# Reading an antibody interface with trans-aconitate 2-methyltransferase

The target is a bacterial trans-aconitate 2-methyltransferase: MPIGTFVRSLLGPWERPISDIYRNIFINQADLTHQIHKWVNPEIILELGCGEGALTELLASAYPSSHIIGIDITPRVGRMFQGNLDHVRFEQKSIQEFVAETPQSVDLVVISDVMHHVPWSMHEEFLTYAGKSLKPNGYIVLKDWRKNNSPIHYLCYLLDLYITGDKVKHKTTEQFRDMIYKLFGKQSIILESTVRPWKNNIVFLIKISS

The starting antibody Fv, with each chain numbered sequentially: VH: QVQLQESGPGLVKPSETLSLTCTVSGFSLSEYGLHWVRQAPGKGLEWLGVISGDGKTTYNTPFTSRLTISVDTSKNQFSLKLSSVTAADTAVYYCARQSKQVFDHWGQGTLVTVSS VL: EIVLTQSPDFQSVTPKEKVTITCRASQSVEDFLHWYQQKPDQSPKLLIKHATTLQSGIPSRFSGSGSGTDFTLTINSLEAEDAATYYCQQSLKYPYTFGQGTKLEIK

Computed backbone of the complex, before any changes:
Amino acid sequence: MPIGTFVRSLLGPWERPISDIYRNIFINQADLTHQIHKWVNPEIILELGCGEGALTELLASAYPSSHIIGIDITPRVGRMFQGNLDHVRFEQKSIQEFVAETPQSVDLVVISDVMHHVPWSMHEEFLTYAGKSLKPNGYIVLKDWRKNNSPIHYLCYLLDLYITGDKVKHKTTEQFRDMIYKLFGKQSIILESTVRPWKNNIVFLIKISS
Amino acid sequence: QVQLQESGPGLVKPSETLSLTCTVSGFSLSEYGLHWVRQAPGKGLEWLGVISGDGKTTYNTPFTSRLTISVDTSKNQFSLKLSSVTAADTAVYYCARQSKQVFDHWGQGTLVTVSS
Amino acid sequence: EIVLTQSPDFQSVTPKEKVTITCRASQSVEDFLHWYQQKPDQSPKLLIKHATTLQSGIPSRFSGSGSGTDFTLTINSLEAEDAATYYCQQSLKYPYTFGQGTKLEIK
């Protein structure tokens, strides 16, 4: 998502903090990609909730011999992708539709910064279907935000509260861990790490055993 | 409008080098996979190799010592050179564009005959 | 190398009948299986991508099914213009490979 010219014109004294955050989002996605590349060497990668394709570009660069499938329910799926198109495709569909068509078809599912947009009541179904898309011994990389102290995080939290009318609760590391264990078993988390530059960005490498 | 067109000599002597050029229009060479596929008379399709948008080449195993695929972005062209040809290399040669993991556009093909 | 085996090699078919062509892969190719039509003296033309998705501009009488190792191309009501050779092709792994082809003729 580009920083809009419109957003800059409205912010004035906030322009530098917004520009720094936008650059830091790229650094965050690059660090995530770099860490994943150390852990797994998948042939087929599904990016669940890929949006307009920003992280997809980094995955494609890191895995030039892998096939990458980006899915999202947005009609803007993949619209900002500027990498090579030869082994990357984007599809507007839900994870339920993907599994219905091609169950157990991928080696890695990447879920980055998606869960905080999904209602808590839907988290378990979302992850269950992500698991159903994997081949035996496949992996899920789950990366998301936990509570942090940054000003922009608080602005996003307040906007969410205002729009929904409900208090939005961010999961703690422990709550994420408990959910993963419930769905995939106590030995499913292979590792946990944080993702630069924000130490409250946590990533789990989850192995799905069948 | 996406177009690909093969060109080159239709007759090549044994032991010489077969050289073909694919001229493209309607897309950027650097954004797609660019492939060569051939078809011997009365036979099926045989994949020869690819040059990726990033310049990396991959060749089918029987051709690794004889085949070179290259690109000239200034001319909107990519090319094939196949050295030390024999009669078994007589075929129609196609260039094709790979987009989203499929060959969505093909050239018309050009027959190359290897004969003394 | 992933071998694709088509069946039948050749079929003579009455117009308006249903035609089924199969493609079997020597190992799973997931949905990275595509179908091409080649008419005499023409280049191949993409019909079906990713096993089941109809390419834009292809008549709806064509359909594809399957995943993994077993795939089917179906022509529900054969037209005279469908006389051609049909190839499956996998794009999961290099080297890319094609089936041997299935030639359809009109009776």

Nothing here is measured in an experiment; structures and binding effects alike are computed predictions.

## 1. Light-chain position 31

Does D to E at light-chain position 31 undermine what the starting design, our first incumbent, does well? Yes, it is predicted to undermine binding severely.

In CDR-L1, D31 forms a salt bridge with target R89 and rests against target T102. Glutamate keeps the charge but carries it one carbon farther out. The variant has no reliable modelled pose, so we can only infer that reach matters as well as charge. D31 stays.

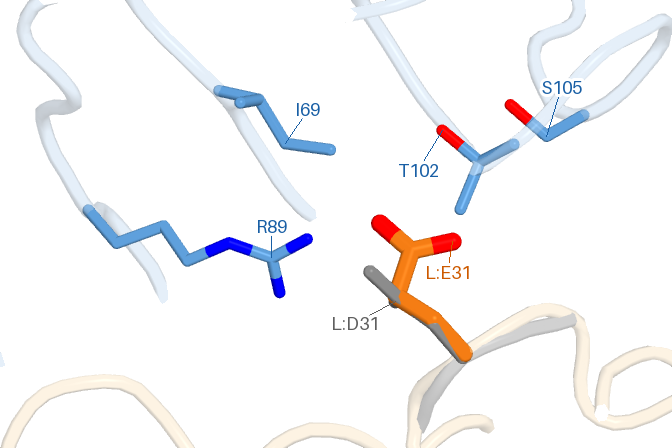
Light-chain D to E at position 31, laid onto the earlier pose, with the old side chain gray, the new one orange and target I69, R89, T102 and S105 blue. Only one of the repeated predictions is pictured each time, with dashes for its possible hydrogen bonds; the description keeps to bonds found in a majority of the models.

## 2. Heavy-chain position 100

Is K to R at heavy-chain position 100 likely to hurt the interaction? Yes, the prediction is that it does.

K100, in CDR-H3, makes a backbone-to-backbone hydrogen bond with target L85 and lies against target R89. A bulkier positive group may be harder to accommodate beside that arginine, although the variant cannot be placed with confidence. The edit is dropped.

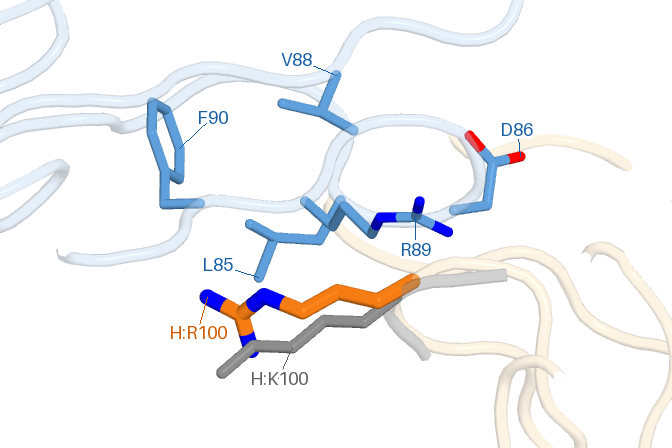
Heavy-chain K to R at position 100, with target L85, D86, V88, R89 and F90.

## 3. Light-chain position 31

Does the variant with D to Q at light-chain position 31 bind less well than the incumbent? Yes, it is computed to bind far less well.

Glutamine is longer than aspartate and lacks the charge for a salt bridge with target R89. Again there is no dependable pose, but the two substitutions together suggest that this site prefers a short acid. D31 is retained.

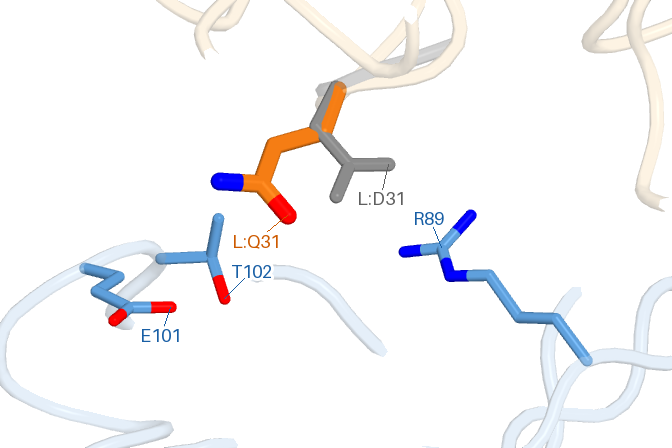
Light-chain D to Q at position 31, laid onto the earlier pose beside target R89, E101 and T102.

## 4. Heavy-chain position 52

What does S to R at heavy-chain position 52 do to binding? It greatly enhances predicted binding.

The small CDR-H2 serine hardly reaches target D86. Arginine forms a salt bridge with it, hydrogen-bonds to the backbone of target P64 and lies against target H87. Heavy-chain Q101 also gains a hydrogen bond to the backbone of target I68. A long side chain with a flat, charged tip appears to bridge a gap that serine leaves open. This variant becomes the incumbent.

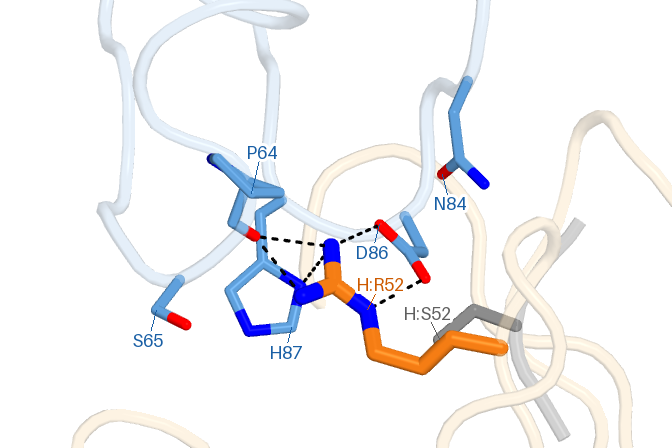
Heavy-chain S to R at position 52, with target P64, D86 and H87.

## 5. Heavy-chain position 33

Does G to T at heavy-chain position 33 compromise binding relative to the incumbent? Yes, modelled binding is weaker.

G33, in CDR-H1, only grazes target D86. Threonine adds a hydrogen bond to it, while heavy-chain R52 loses its packing against target H87. Threonine branches close to the backbone and may fit awkwardly here, costing more than the new bond returns. G33 stays.

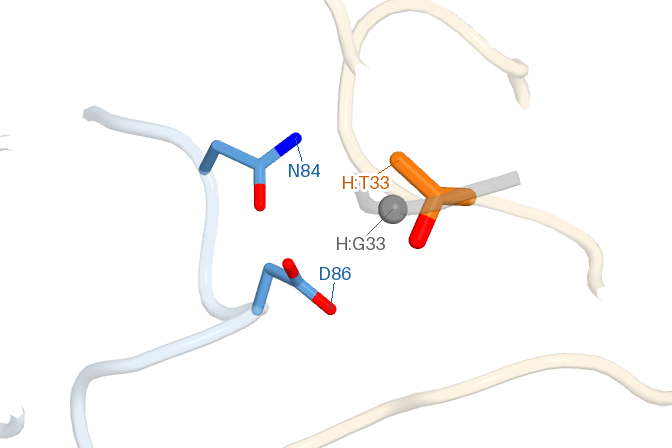
Heavy-chain G to T at position 33, with target N84 and D86.

## 6. Heavy-chain position 100 and light-chain position 32

With K to F at heavy-chain position 100 and F to Y at light-chain position 32, is the variant a tighter or a looser binder? It is predicted to be much looser.

In the incumbent, heavy-chain K100 meets target L85 and R89, while light-chain F32, in CDR-L1, sits against target I44 and H67. A rigid ring at the first site or an added hydroxyl at the second could cause crowding. With two edits and no trustworthy pose, neither can be singled out, and both are dropped.

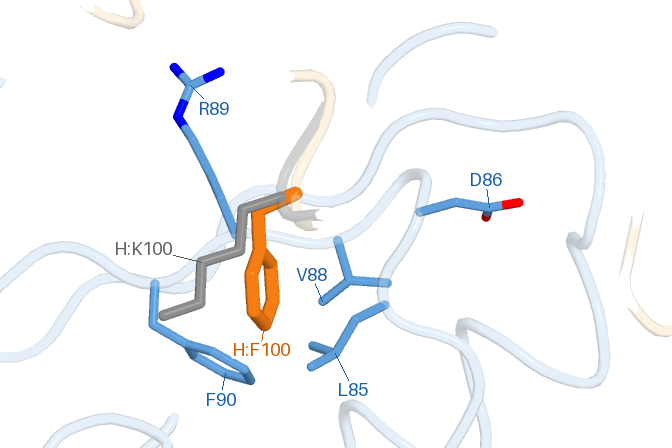
Heavy-chain K to F at position 100, laid onto the earlier pose beside target L85, V88, R89 and F90.

## 7. Heavy-chain position 52

Does R to L at heavy-chain position 52 undermine what the incumbent does well? Yes, computed binding falls sharply.

Leucine can supply neither arginine's salt bridge with target D86 nor its hydrogen bond to the backbone of target P64. Its own placement is uncertain, but a shorter, nonpolar side chain seems ill suited to this polar patch. R52 stays.

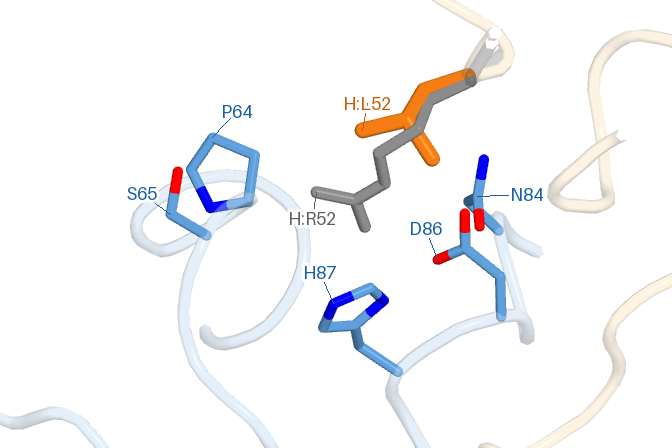
Heavy-chain R to L at position 52, laid onto the earlier pose beside target P64, D86 and H87.

## 8. Heavy-chain position 52

Would you expect R to K at heavy-chain position 52 to hurt the interaction? It is predicted to hurt it badly.

Lysine keeps the salt bridge with target D86 and the bond to the backbone of target P64, but no longer lies against target H87. That loss alone hardly explains so large a drop. Charge is apparently not enough, and arginine's broad, planar guanidinium group may matter in itself. The incumbent keeps R52.

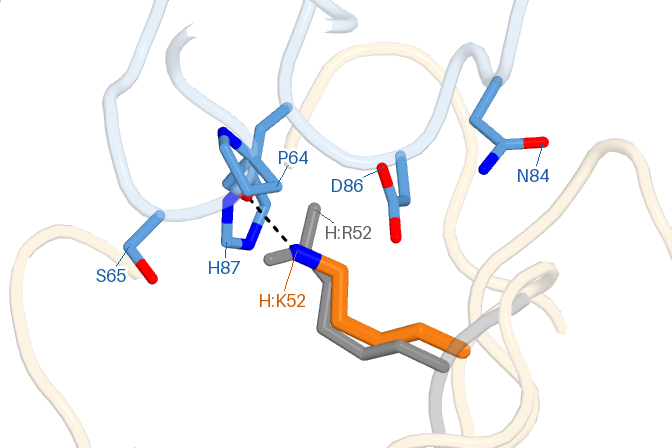
Heavy-chain R to K at position 52, with target P64, D86 and H87.

## 9. Heavy-chain position 101

Does the variant with Q to G at heavy-chain position 101 bind less well? No, it is expected to bind about as well.

Q101, in CDR-H3, hydrogen-bonds to target R89 and the backbones of target I68 and H87, and leans on target H87 and R89. Glycine retains only a further, main-chain bond with target D86. Meanwhile, light-chain Y94 and Y96 gain hydrogen bonds to target H87, which may compensate. With no clear gain, Q101 stays.

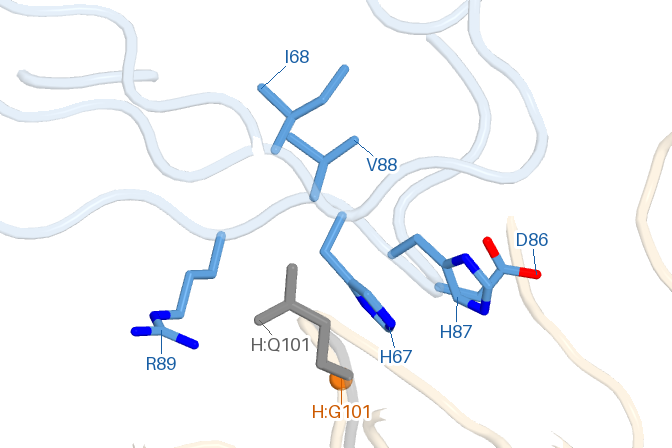
Heavy-chain Q to G at position 101, with target I68, D86, H87 and R89.

## 10. Heavy-chain position 100

How does K to Q at heavy-chain position 100 affect binding? It enhances modelled binding.

Glutamine preserves lysine's contacts with target L85 and R89, adds packing against target V88 and hydrogen-bonds to the backbone of target F90. Heavy-chain E31 also comes against target G83. A neutral amide plausibly suits exposed backbone beside an arginine better than a positive group does, which fits variant 2 as well. This variant is the new incumbent.

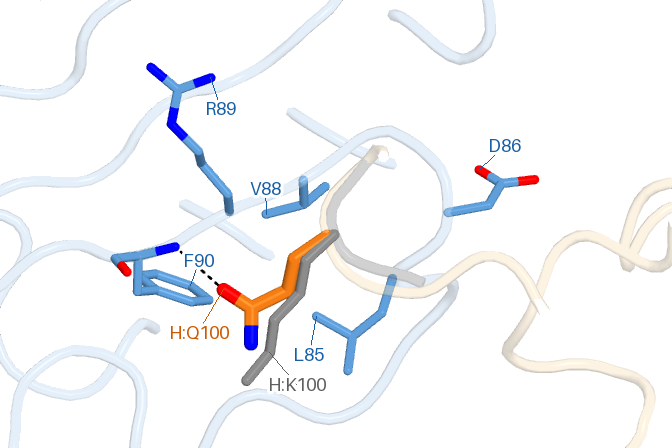
Heavy-chain K to Q at position 100, with target L85, V88, R89 and F90.

## 11. Heavy-chain position 31 and light-chain position 30

Do E to R at heavy-chain position 31 and E to N at light-chain position 30 compromise binding? No, together they are a predicted improvement.

Heavy-chain R31, in CDR-H1, keeps the main-chain bond with target L85, hydrogen-bonds to the backbones of target F81, Q82 and G83, and rests on Q82. Light-chain N30, in CDR-L1, stays against target S105 and bonds to its backbone, giving up glutamate's salt bridge with target K135.

Elsewhere, light-chain Y94 engages target H87 and heavy-chain Q101 meets target V88. The new contacts may outweigh the lost ion pair, but the credit cannot be divided between the edits. Both pass into the incumbent.

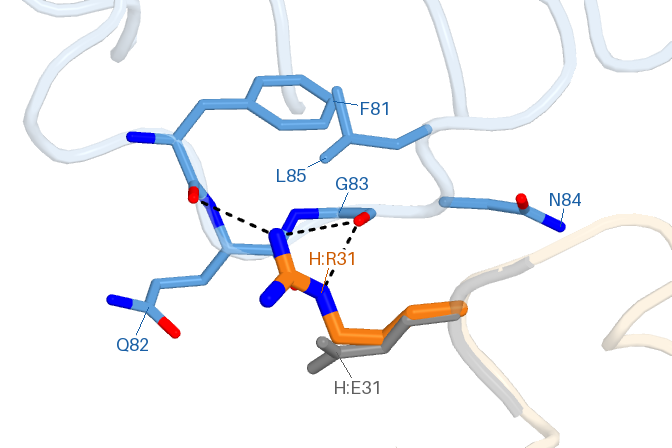
Heavy-chain E to R at position 31, with target F81, Q82, G83 and L85.

## 12. Heavy-chain position 33

Does G to N at heavy-chain position 33 make a tighter or a looser binder? Neither; predicted affinity roughly matches the incumbent's.

Where glycine scarcely makes contact, asparagine hydrogen-bonds to target N84 and D86, and heavy-chain H35 and Q98 gain bonds to that same aspartate. However, heavy-chain R52 loses its links to target D86 and P64, and heavy-chain R31 its bond to target Q82. This looks like an even trade, with asparagine perhaps fitting more easily than threonine. G33 remains.

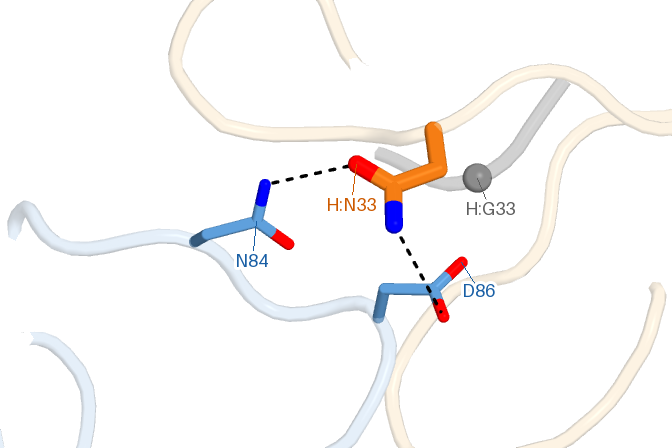
Heavy-chain G to N at position 33, with target N84 and D86.

## 13. Heavy-chain position 32 and light-chain position 92

Do Y to I at heavy-chain position 32 and L to D at light-chain position 92 undermine the incumbent? Yes, computed binding is far weaker.

Heavy-chain I32, in CDR-H1, touches target L85 as tyrosine does. Light-chain D92, in CDR-L3, keeps its backbone bond to target H67 but loses leucine's packing against target I44. Heavy-chain contacts around target L85 and D86 also shift, with losses in CDR-H3 and gains in the other loops. An acid near nonpolar I44 and acidic E43 on the target is a plausible cause, though the paired edits leave this unproven. Neither is kept.

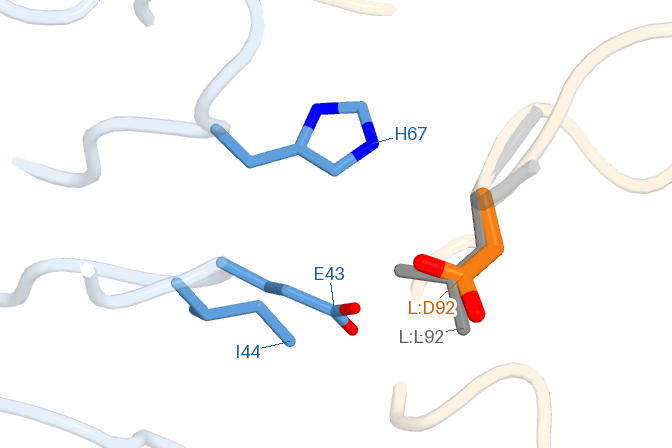
Light-chain L to D at position 92, with target E43, I44 and H67.

## 14. Light-chain position 91

Is S to H at light-chain position 91 likely to hurt the interaction? No, it is predicted to stay about the same.

The backbone of S91, in CDR-L3, hydrogen-bonds to target H67, which histidine only brushes. Among other shifts, heavy-chain R31 gains a main-chain bond with target D86, heavy-chain R52 exchanges packing for a hydrogen bond at target H87, and light-chain Y94 loses its bond there. These changes seem to cancel, and S91 stays.

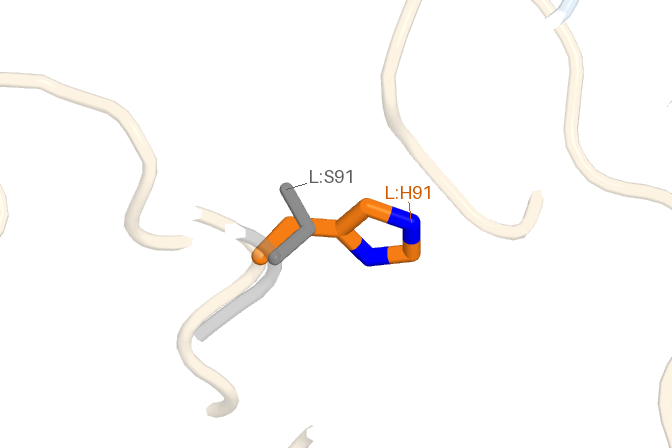
Light-chain S to H at position 91, with no target residue near enough to be drawn.

## 15. Heavy-chain position 101

Does the variant with Q to M at heavy-chain position 101 bind less well? No, it is modelled as binding about equally well.

Methionine gives up glutamine's side-chain hydrogen bonds and lies along target H67, H87, V88 and R89. Heavy-chain Q100 loses contact with target V88, and light-chain S91 its bond to target H67. Glutamine, glycine and methionine all keep the main-chain bond with target D86, which may matter more than the side chain. Q101 is retained.

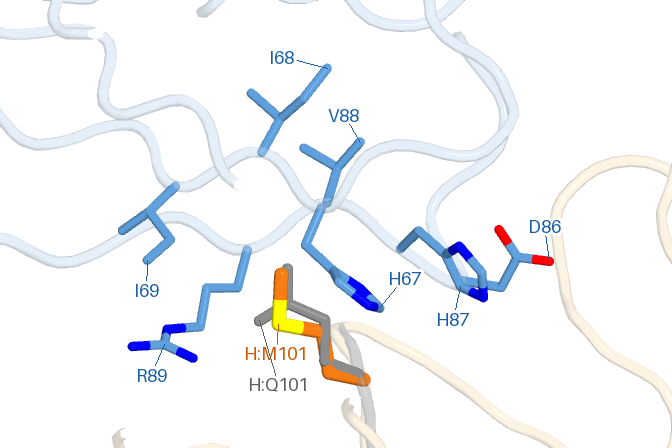
Heavy-chain Q to M at position 101, with target H67, D86, H87, V88 and R89.

## 16. Light-chain position 50

What does H to S at light-chain position 50 do to binding? It leaves predicted binding essentially unchanged.

The CDR-L2 histidine rests against target R89, whereas serine hydrogen-bonds to it. Light-chain Y96 loses its bond to target H87. Either way of meeting the arginine seems adequate, and H50 stays.

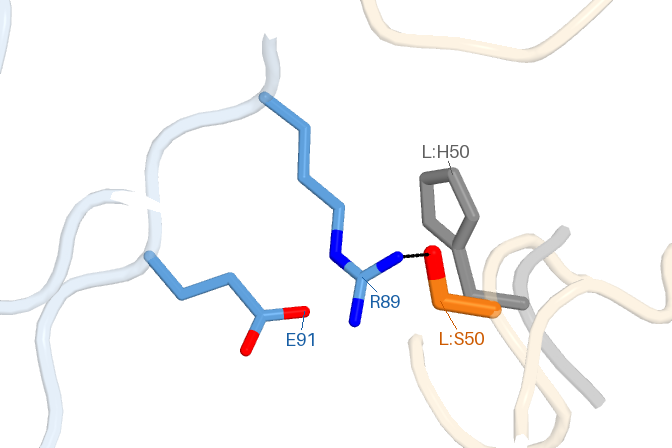
Light-chain H to S at position 50, with target R89 and E91.

## 17. Light-chain position 92

Does L to Y at light-chain position 92 compromise binding? No, it is computed to roughly match the incumbent.

Tyrosine preserves the packing against target I44 and the backbone bond to target H67, while also leaning on H67 and hydrogen-bonding to target E43. Light-chain N30 now reaches target I44, but heavy-chain R52 and light-chain S91 and Y94 lose contacts with target H67 or H87. A large side chain that covers target I44 may be enough here. L92 remains.

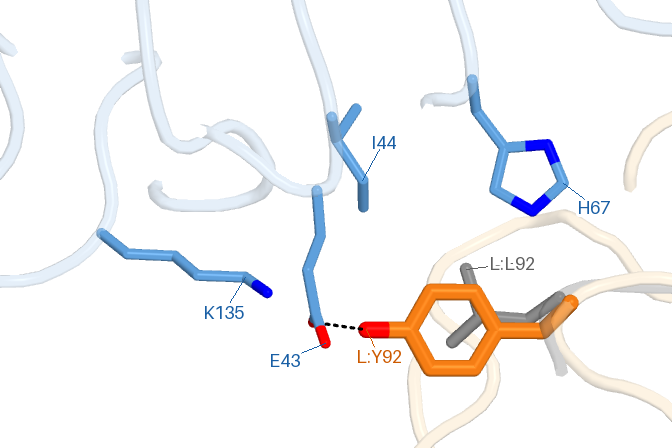
Light-chain L to Y at position 92, with target E43, I44, H67 and K135.

## What the target wants from a binder

The best design overall is variant 11, predicted to bind far better than the start. It carries heavy-chain E to R at position 31, S to R at position 52 and K to Q at position 100, with light-chain E to N at position 30.

Its sequence is: VH: QVQLQESGPGLVKPSETLSLTCTVSGFSLSRYGLHWVRQAPGKGLEWLGVIRGDGKTTYNTPFTSRLTISVDTSKNQFSLKLSSVTAADTAVYYCARQSQQVFDHWGQGTLVTVSS VL: EIVLTQSPDFQSVTPKEKVTITCRASQSVNDFLHWYQQKPDQSPKLLIKHATTLQSGIPSRFSGSGSGTDFTLTINSLEAEDAATYYCQQSLKYPYTFGQGTKLEIK

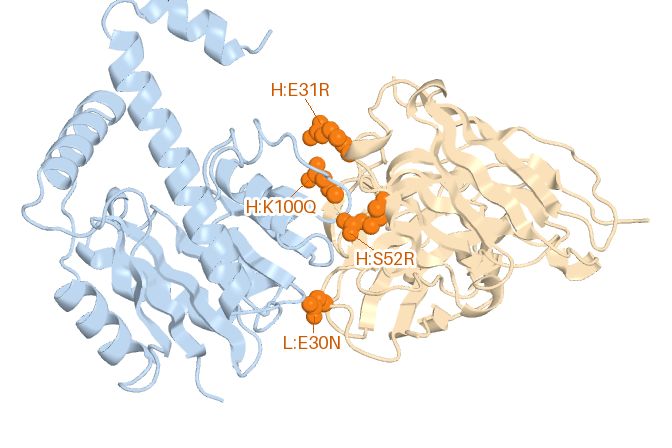
The whole final complex, with the target pale blue, the binder pale orange and the side chains that differ from the start as orange spheres.

The confidently modelled interface centres on target L85 through R89. The predictions favor a specific partner for each charge in that stretch: arginine at heavy-chain position 52 for target D86, and aspartate at light-chain position 31 for target R89. They also favor side chains that bond to the target's backbone, namely glutamine at heavy-chain position 100 and, tested only as a pair, heavy-chain R31 with light-chain N30.

Light-chain F32 and L92 cover target I44, and tyrosine serves about as well as the leucine. Heavy-chain position 101 and light-chain positions 50 and 91 tolerate the replacements tried, while heavy-chain position 33 accepts glycine or asparagine.

The predictions argue against lysine, leucine or serine at heavy-chain position 52, glutamate or glutamine at light-chain position 31, arginine at heavy-chain position 100 and threonine at heavy-chain position 33. Phenylalanine at heavy-chain position 100 and aspartate at light-chain position 92 are suspect too, as are the edits that accompany them. Above all, they favor side chains whose length and shape suit the site, since neither a conserved charge nor an extra hydrogen bond is enough to secure predicted binding.